Engineer: The target is an acetyltransferase from Entotheonella, possibly just one domain of it. The site is a surface formed by its loops, and the binder is a nanobody of 119 residues.

Target sequence: MGEGVWIRKHAIIGTNVAIGHYTHIGKKAEIGDTVADLYGVSIGDWSSIGKHTTIGFNVLVGHYTTVRKKVRIGNLVTIGDYVYIGKKAEICDGTVIPDYSVIPPNTKVGCP

Starting nanobody: QVKLQESGGGLVQPGGSLRLSCASSVPVSSFEEVGWYRQAPGKQRELVAGIVIYGRIFYADSVKGRFTISRDDAKNTVFLQMNSLTTEDTAVYYCNAEGLPRRDDEDYWGQGTQVTVSS

Structure prediction before any mutation:
Amino acid sequence: MGEGVWIRKHAIIGTNVAIGHYTHIGKKAEIGDTVADLYGVSIGDWSSIGKHTTIGFNVLVGHYTTVRKKVRIGNLVTIGDYVYIGKKAEICDGTVIPDYSVIPPNTKVGCP
Amino acid sequence: QVKLQESGGGLVQPGGSLRLSCASSVPVSSFEEVGWYRQAPGKQRELVAGIVIYGRIFYADSVKGRFTISRDDAKNTVFLQMNSLTTEDTAVYYCNAEGLPRRDDEDYWGQGTQVTVSS
């Protein structure tokens, strides 16, 4: 856990999750799983994970990145720096979201 | 208490223009995202345009090149300039704002303003 991390009530953080400095985790967010994993989840500095958002395993989230509420992020996902992911978006397994991307609300990316 | 109030709707002929305004009771800089949605009768509400963090802007494909979103932070107002209107643009237009994650992380909606494009 980095300095100044703020994890809100009822968030579930898995066992192999690294959270950078000054990053906010919203209420009831679910990040990673309880099984130890070499590639867990890494969330950068100055980032934000919205309430009720779920993140699977083997996920990288960059710095200065905002994930809004009720987003579904699958497994094996890479999200860059300065990314904005709108509410209720779905980022499916294996997706790479480049730096500076803007994903509108309710958008599905990398989904079959 | 956050309140959003749209104005500027009305009846216009095809090819015409309208400018919508959304006045906010709080500074627009207090939102993570501001934007416009629309809903035509019998259809789902759809995103039209938005301004997100770092000033980045999104448009729906159906309005790209015809509509321009902007904001004036000094006036706590968001605008939608709508040019080259067609009957397909007839809808109720809603202002939407999303709060900062570190504060309330809530969605706010105006009551809507009717835009009718007909000859």
């Amino acid at each position: 856990m980095g300095e100044g991390v703020w994890i809100r009530k009822h968030a579930i953080i898995g066992t192999n999750v690294a959270i950078g400095h000054y990053t906010h985790i919203g209420k009831k967010a679910e990040i990673g799983d309880t099984v130890a994993d070499l590639y867990g989840v890494s969330i950068g500095d100055w980032s934000s994970i919205g309430k009720h958002t779920t993140i699977g395993f083997n996920v990288l989230v960059g710095h200065y990145t905002t994930v809004r509420k009720k987003v579904r992020i699958g497994n094996l996902v890479t999200i860059g720096d300065y990314v904005y992911i709108g509410k209720k978006a779905e980022i499916c397994d294996g997706t790479v979201i480049p730096d500076y991307s803007v994903i509108p609300p309710n958008t599905k990316v990398g989904c079959p | 208490q956050v309140k959003l109030q749209e104005s500027g709707g009305g009846l216009v002929q095809p090819g015409g223009s309208l400018r919508l305004s959304c006045a906010s009771s709080v500074p627009v800089s207090s939102f993570e995202e501001v934007g416009w949605y629309r809903q035509a009768p019998g259809k789902q509400r759809e995103l039209v345009a938005g301004i997100v963090i770092y000033g980045r802007i999104f448009y729906a494909d159906s309005v790209k090149g015809r509509f321009t979103i902007s904001r004036d932070d000094a006036k706590n107002t968001v605008f939608l300039q709508m040019n080259s209107l067609t009957t397909e643009d007839t809808a109720v237009y809603y202002c939407n704002a999303e709060g900062l994650p570190r504060r309330d992380d809530e969605d706010y909606w105006g009551q809507g303003t009717q835009v009718t494009v007909s000859s």

Analyst: Every structure and outcome here is a computed prediction, with no experiment behind it. Numbering runs sequentially along each chain and follows no antibody scheme. Each variant is compared with the reference, the best design so far.

Engineer: Binder V52 in CDR2 rests against target Y84 and V102, while D105 in CDR3 forms salt bridges with target R68 and K69. What do V52F and D105S do to complex formation?

Analyst: It is predicted to be disfavoured, so the start remains the reference. F52 keeps only target Y84, and S105 has no lasting contact. Removing an acid from between two basic residues is a plausible cost, though the bulkier phenylalanine may contribute.

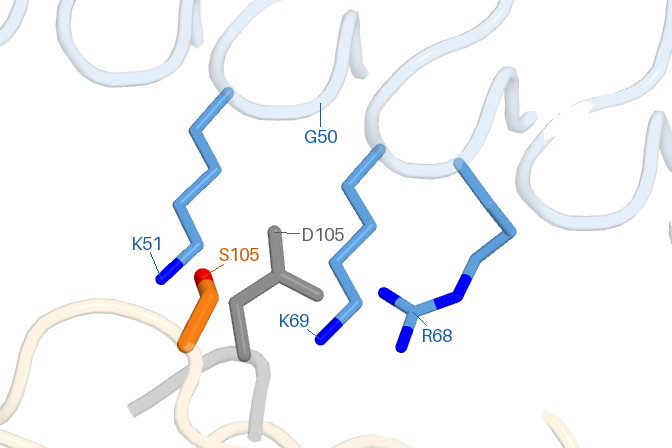
Binder edit D105S, with the old side chain in gray, the new one in orange, and target G50, K51, R68 and K69 in blue. These views use one predicted model apiece and draw its polar contacts as dashes; the text goes by what most predictions agree on, which may be fewer bonds.

Engineer: Binder F58 in CDR2 lies against target P104, and L100 in CDR3 has no stable partner. Is binding lower or higher after F58Y and L100P?

Analyst: Predicted binding is higher, and both edits enter the reference. Y58 covers target P104 and P105, P100 grazes target R68, and binder D104 gains a salt bridge to target R8. Broader ring contact with the prolines or a stiffer CDR3 could be responsible.

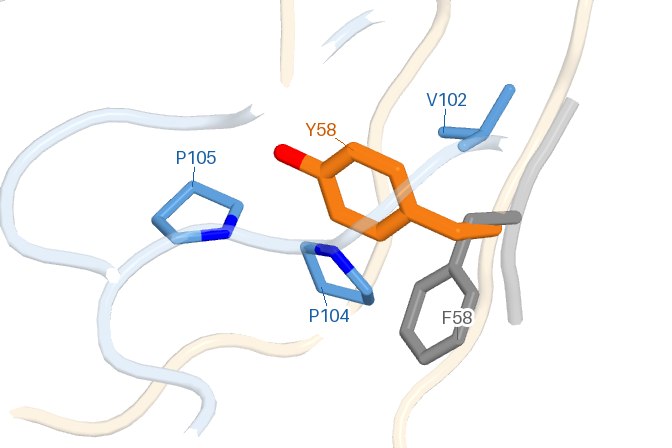
Binder edit F58Y beside target V102, P104 and P105.

Engineer: In CDR3, binder R102 brushes target R8 and H24, and binder D104 pairs with target R8 and K27. Would binding suffer with R102Q and D104E?

Analyst: Yes, it is expected to suffer, so neither is kept. Q102 settles against target W6, while E104 holds target R8 but loses K27. These contacts don't establish which edit is at fault.

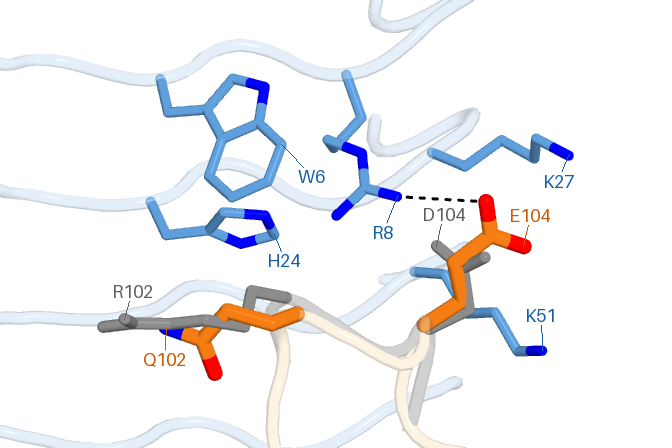
Binder edits D104E and R102Q with target W6, R8, H24, K27 and K51.

Engineer: Binder R56 in CDR2 hydrogen-bonds to the backbone of target Y82 and Y100 and leans on target V102. Binder N96 in CDR3 just reaches target K87. How does complex formation respond to R56F and N96Q?

Analyst: It is predicted to be disfavoured, and the reference stands. F56 retains target V102 but loses both hydrogen bonds, while Q96 stays at the margin. The likelier cause is F56, whose ring has no donor to offer backbone carbonyls.

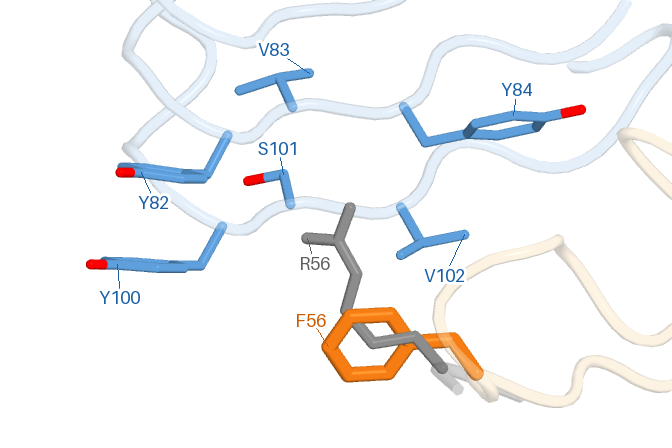
Binder edit R56F with target Y82, Y84, Y100 and V102.

Engineer: Binder E98 in CDR3 bridges target R68 and K87, and binder R102 skims target R8 and H24. Is binding lower or higher after E98R and R102W?

Analyst: Much lower in the prediction, and both are dropped. The variant cannot be placed reliably, so its contacts are unknown. An arginine facing two positive side chains would probably be repelled, although the large tryptophan could also interfere.

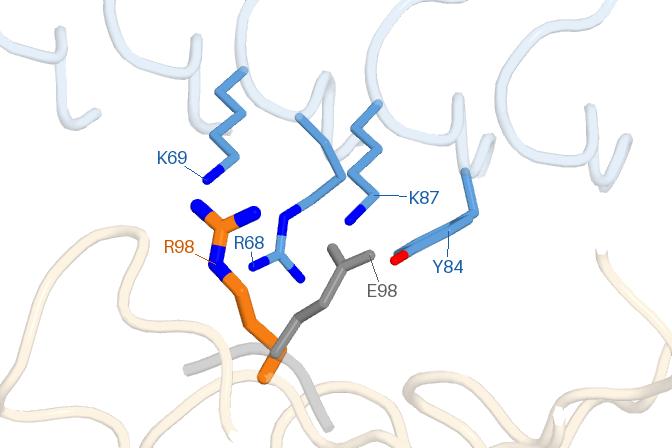
Binder edit E98R with target R68, K69, Y84 and K87.

Engineer: Binder D105 pairs with target R68 and also contacts K51 and K69. Its CDR3 neighbour D107 bridges target K69 and K87. If D105E and D107E were made, would binding suffer?

Analyst: No, it is predicted to improve, and this becomes the reference. The salt bridges persist. E105 adds contact with target G50 and a hydrogen bond to the K69 backbone, and E107 lies along target K69. An extra methylene seems to let one or both acids fit more closely with the same charge.

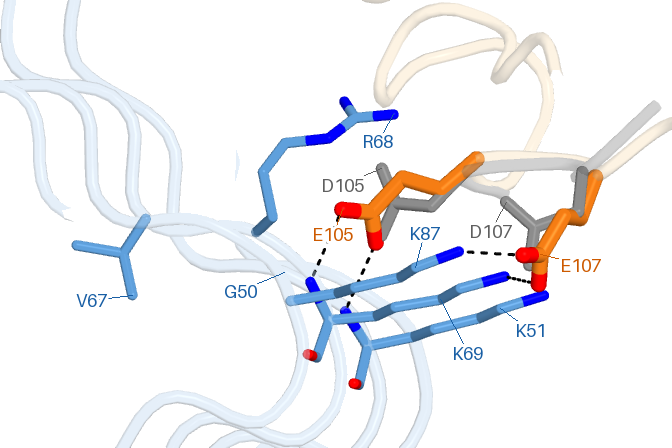
Binder edits D105E and D107E with target G50, K51, R68, K69 and K87.

Engineer: Binder D104 pairs with target R8 and K27, and E105 now engages target G50, K51, R68 and K69. What is the outlook for complex formation with D104G and E105D?

Analyst: It is predicted to be disfavoured, so the reference holds. G104 keeps only its backbone hydrogen bond to target K51. D105 still pairs with target R68 but no longer reaches G50 or bonds its side chain to the K69 backbone. Shorter reach may matter, though this pair cannot separate the edits.

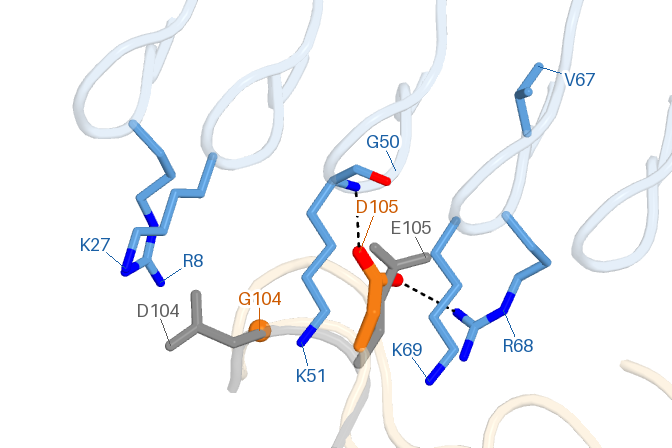
Binder edits E105D and D104G with target R8, K27, G50, K51, R68 and K69.

Engineer: In CDR2, binder Y54 touches target Y82, and Y58 covers target V102, P104 and P105. Do Y54H and Y58G leave binding lower or higher?

Analyst: Modelled binding is far lower, with no dependable placement, and neither edit is kept. Glycine leaves no side chain to cover the target's valine and prolines, which could explain it, but the histidine's share is unknown.

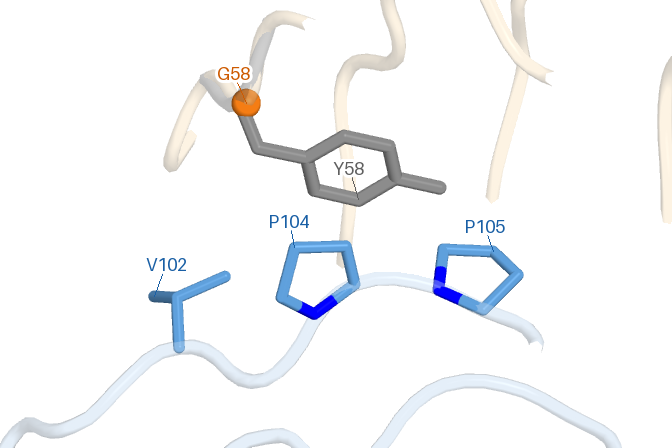
Binder edit Y58G, overlaid on the earlier design's pose, with target V102, P104 and P105.

Engineer: Binder Y58 sits on that same patch, and P101 in CDR3 meets target H24 and S48. Would Y58T with P101Y harm binding?

Analyst: Yes, severely, according to the prediction, so the reference is unchanged. Again no trustworthy arrangement emerges. Two variants without the ring at binder position 58 now fare badly, suggesting the patch needs it, though Y101 might also crowd its neighbours.

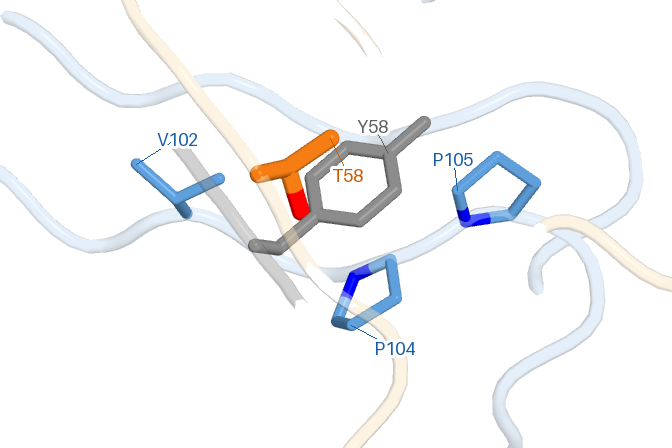
Binder edit Y58T with target V102, P104 and P105.

Engineer: Take binder Y54, against target Y82, and binder P101, against target H24 and S48. What happens to complex formation with Y54G and P101V?

Analyst: It is predicted to be favoured, and both edits are carried forward. G54 has no persistent contact, so that tyrosine appears dispensable. V101 nestles against target S48 and I49, while binder R102 gains packing with target H24 and binder E105 with target K51. Valine may seat CDR3 better, but neither edit is tried alone.

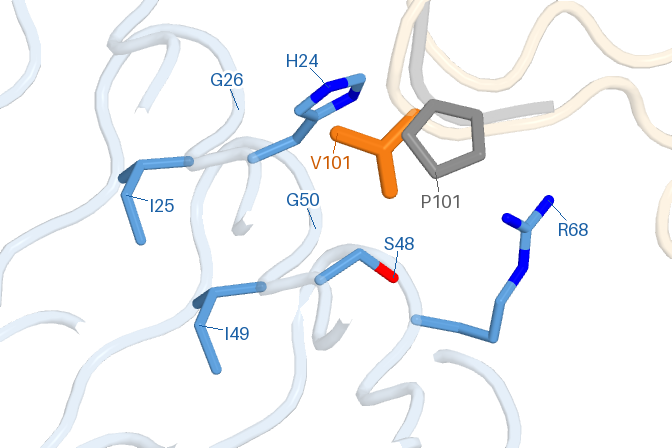
Binder edit P101V with target H24, S48, I49 and G50.

Engineer: Binder V101 now touches target S48 and I49, and D104 still pairs with target R8 and K27. Is binding lower or higher after V101E and D104Q?

Analyst: Far lower, as computed, and both are discarded. E101 gains a salt bridge to target R68, but Q104 disengages, and binder E105 loses its packing against target G50 and R68. The new acid may compete with E105 and disturb the loop, so an added salt bridge need not help.

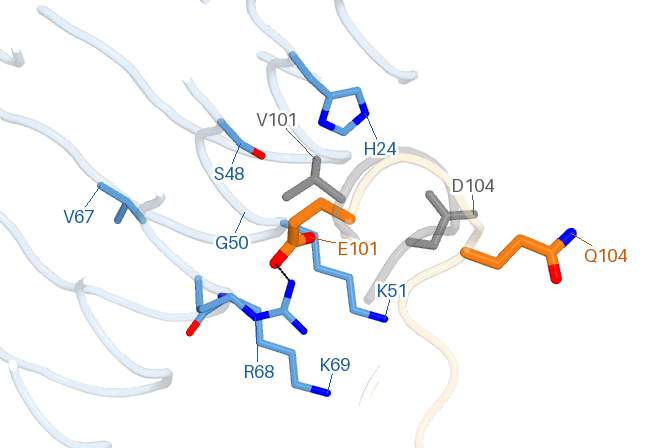
Binder edits V101E and D104Q with target S48, G50, K51, R68 and K69.

Engineer: Neither binder V34 in CDR1 nor R103 in CDR3 keeps contact with the target. Would binding suffer with V34M and R103H?

Analyst: No, it is predicted to hold steady, and the reference stays. Neither replacement engages the target, which probably explains the tolerance.

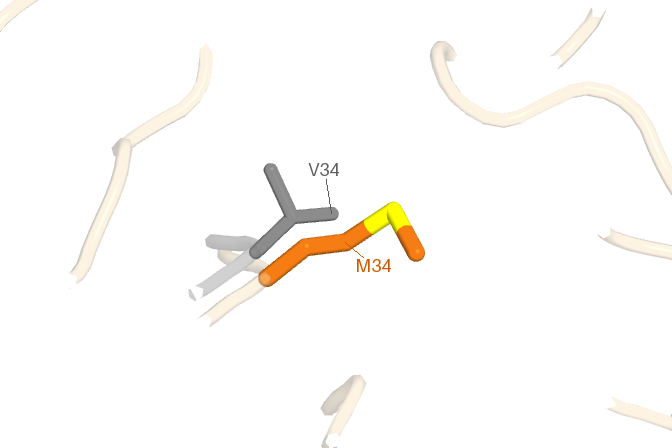
Binder edit V34M, with no target residue near enough to draw.

Engineer: Now combine V34M, away from the target, with D104G, at the binder acid that pairs with target R8 and K27. What is the effect on complex formation?

Analyst: It is predicted to be essentially unaffected, and the edits are not adopted. G104 loses both salt bridges but keeps the backbone bond to target K51, while binder E98 gains a bridge to target K69. The lost bridges seem either to add little or to be compensated.

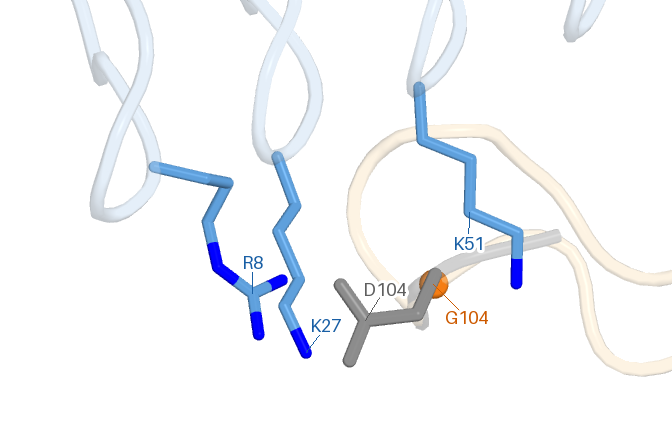
Binder edit D104G with target R8, K27 and K51.

Engineer: In the current reference, binder D104 has those same partners, and E105 lies against target G50, K51, R68 and K69. Is binding lower or higher with D104G and E105D in this background?

Analyst: Predicted binding is much lower, so the reference remains. G104 keeps just its backbone bond. D105 retains backbone bonds and the bridge to target R68 but loses all its packing. Since D104G is tolerated alongside V34M, shortening E105 is the likely cause.

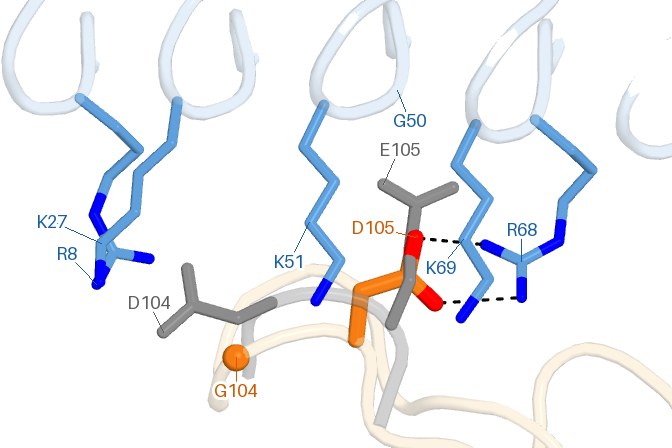
Binder edits E105D and D104G among target R8, K27, G50, K51, R68 and K69.

Engineer: Binder E32 in CDR1 rests on target R68, and G55 in CDR2 has no regular partner. If E32D and G55D were made, would binding suffer?

Analyst: No, it is expected to stay level, and neither is retained. D32 forms a salt bridge with target R68, and D55 finds no partner. The bridge may add little because binder E98 and E105 already pair with that arginine.

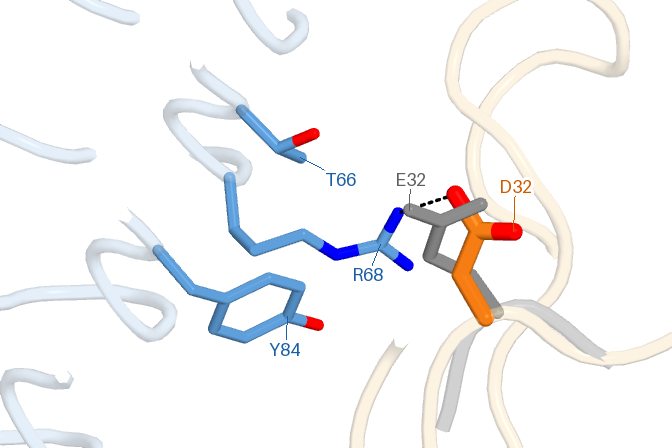
Binder edit E32D with target T66, R68 and Y84.

Engineer: Binder E32 and E105 both touch target R68, with E105 also on target G50, K51 and K69. How does complex formation fare with E32Q and E105Y?

Analyst: It is predicted to be strongly disfavoured, and the reference stands. There is no reliable pose to inspect. Two negative charges vanish beside a basic patch, and tyrosine probably cannot reproduce the fit of E105, though either edit could contribute.

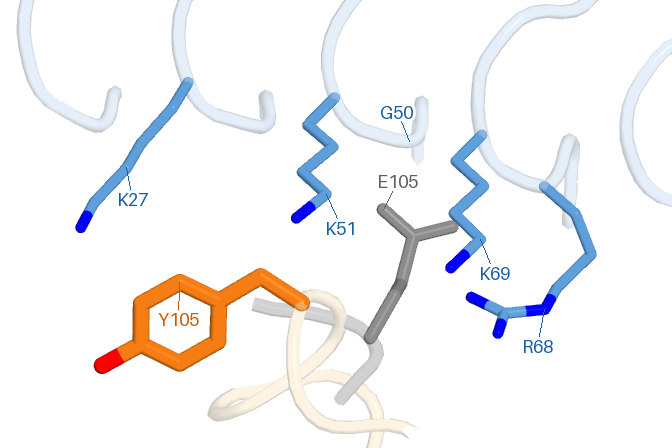
Binder edit E105Y with target K27, G50, K51, R68 and K69.

Engineer: With binder E32 on target R68 and binder D104 paired to target R8 and K27, is binding lower or higher after E32D and D104G?

Analyst: Neither; the prediction is about the same, so the reference is kept. D32 bridges to target R68, and G104 preserves the backbone bond to target K51. This again suggests that the D104 side chain is optional while E105 is present.

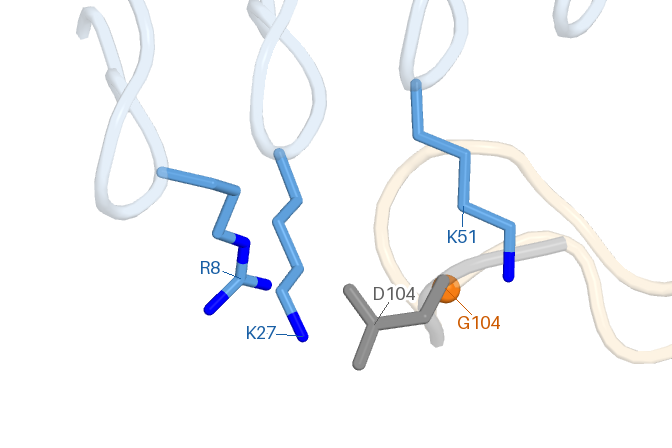
Binder edit D104G near target R8, K27 and K51.

Engineer: Binder I57 in CDR2 makes no sustained contact, while E32 leans on target R68. Would E32D with I57T hurt binding?

Analyst: No, modelled binding holds steady, and the reference stays. D32 again pairs with target R68, and T57 remains off the interface. Either acid appears to serve at binder position 32.

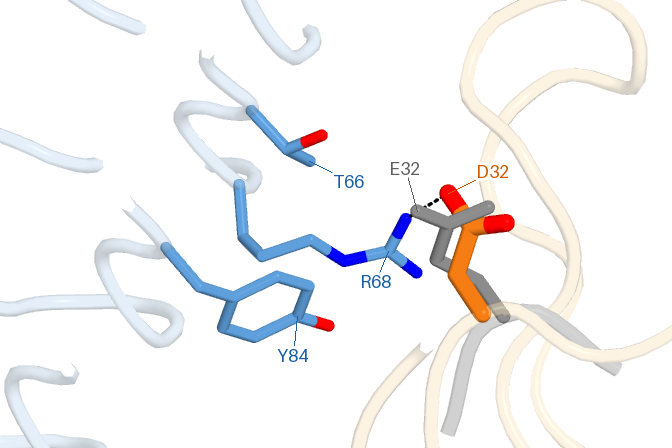
Binder edit E32D beside target T66, R68 and Y84.

Engineer: Which design is best overall?

Analyst: The one carrying Y54G, F58Y, L100P, P101V, D105E and D107E. It is predicted to bind far better than the start, with a confidently modelled interface.

Final sequence: QVKLQESGGGLVQPGGSLRLSCASSVPVSSFEEVGWYRQAPGKQRELVAGIVIGGRIYYADSVKGRFTISRDDAKNTVFLQMNSLTTEDTAVYYCNAEGPVRRDEEEYWGQGTQVTVSS

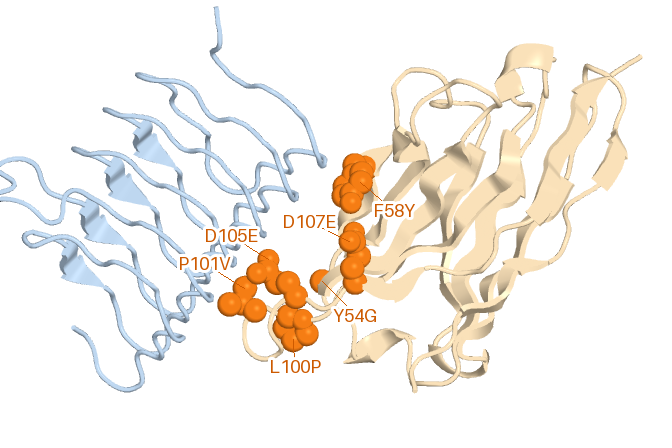
The whole final complex, with the target in pale blue, the binder in pale orange, and side chains that differ from the start as orange spheres.

Engineer: What does this target want from a binder?

Analyst: The predictions favour an acidic CDR3 facing target R68, K69 and K87, with glutamates at binder positions 98, 105 and 107. The case for length as well as charge is strongest at 105. They also favour a compact nonpolar residue such as valine at binder 101, against target S48 and I49. In CDR2, they favour tyrosine at 58 over target V102, P104 and P105, and arginine at 56 to bond with the target backbone. Binder E33 and V52 hold target Y84.

Binder positions 34, 55, 57 and 103 tolerate the edits tried, 32 accepts either acid, and 54 and 104 can be glycine in some combinations. Because edits come in pairs, individual roles remain inferences. The predictions argue against a positive charge at binder 98, a shorter or uncharged residue at 105, an acid or large ring at 101, and losing the ring at 58 or the hydrogen-bond donors at 56.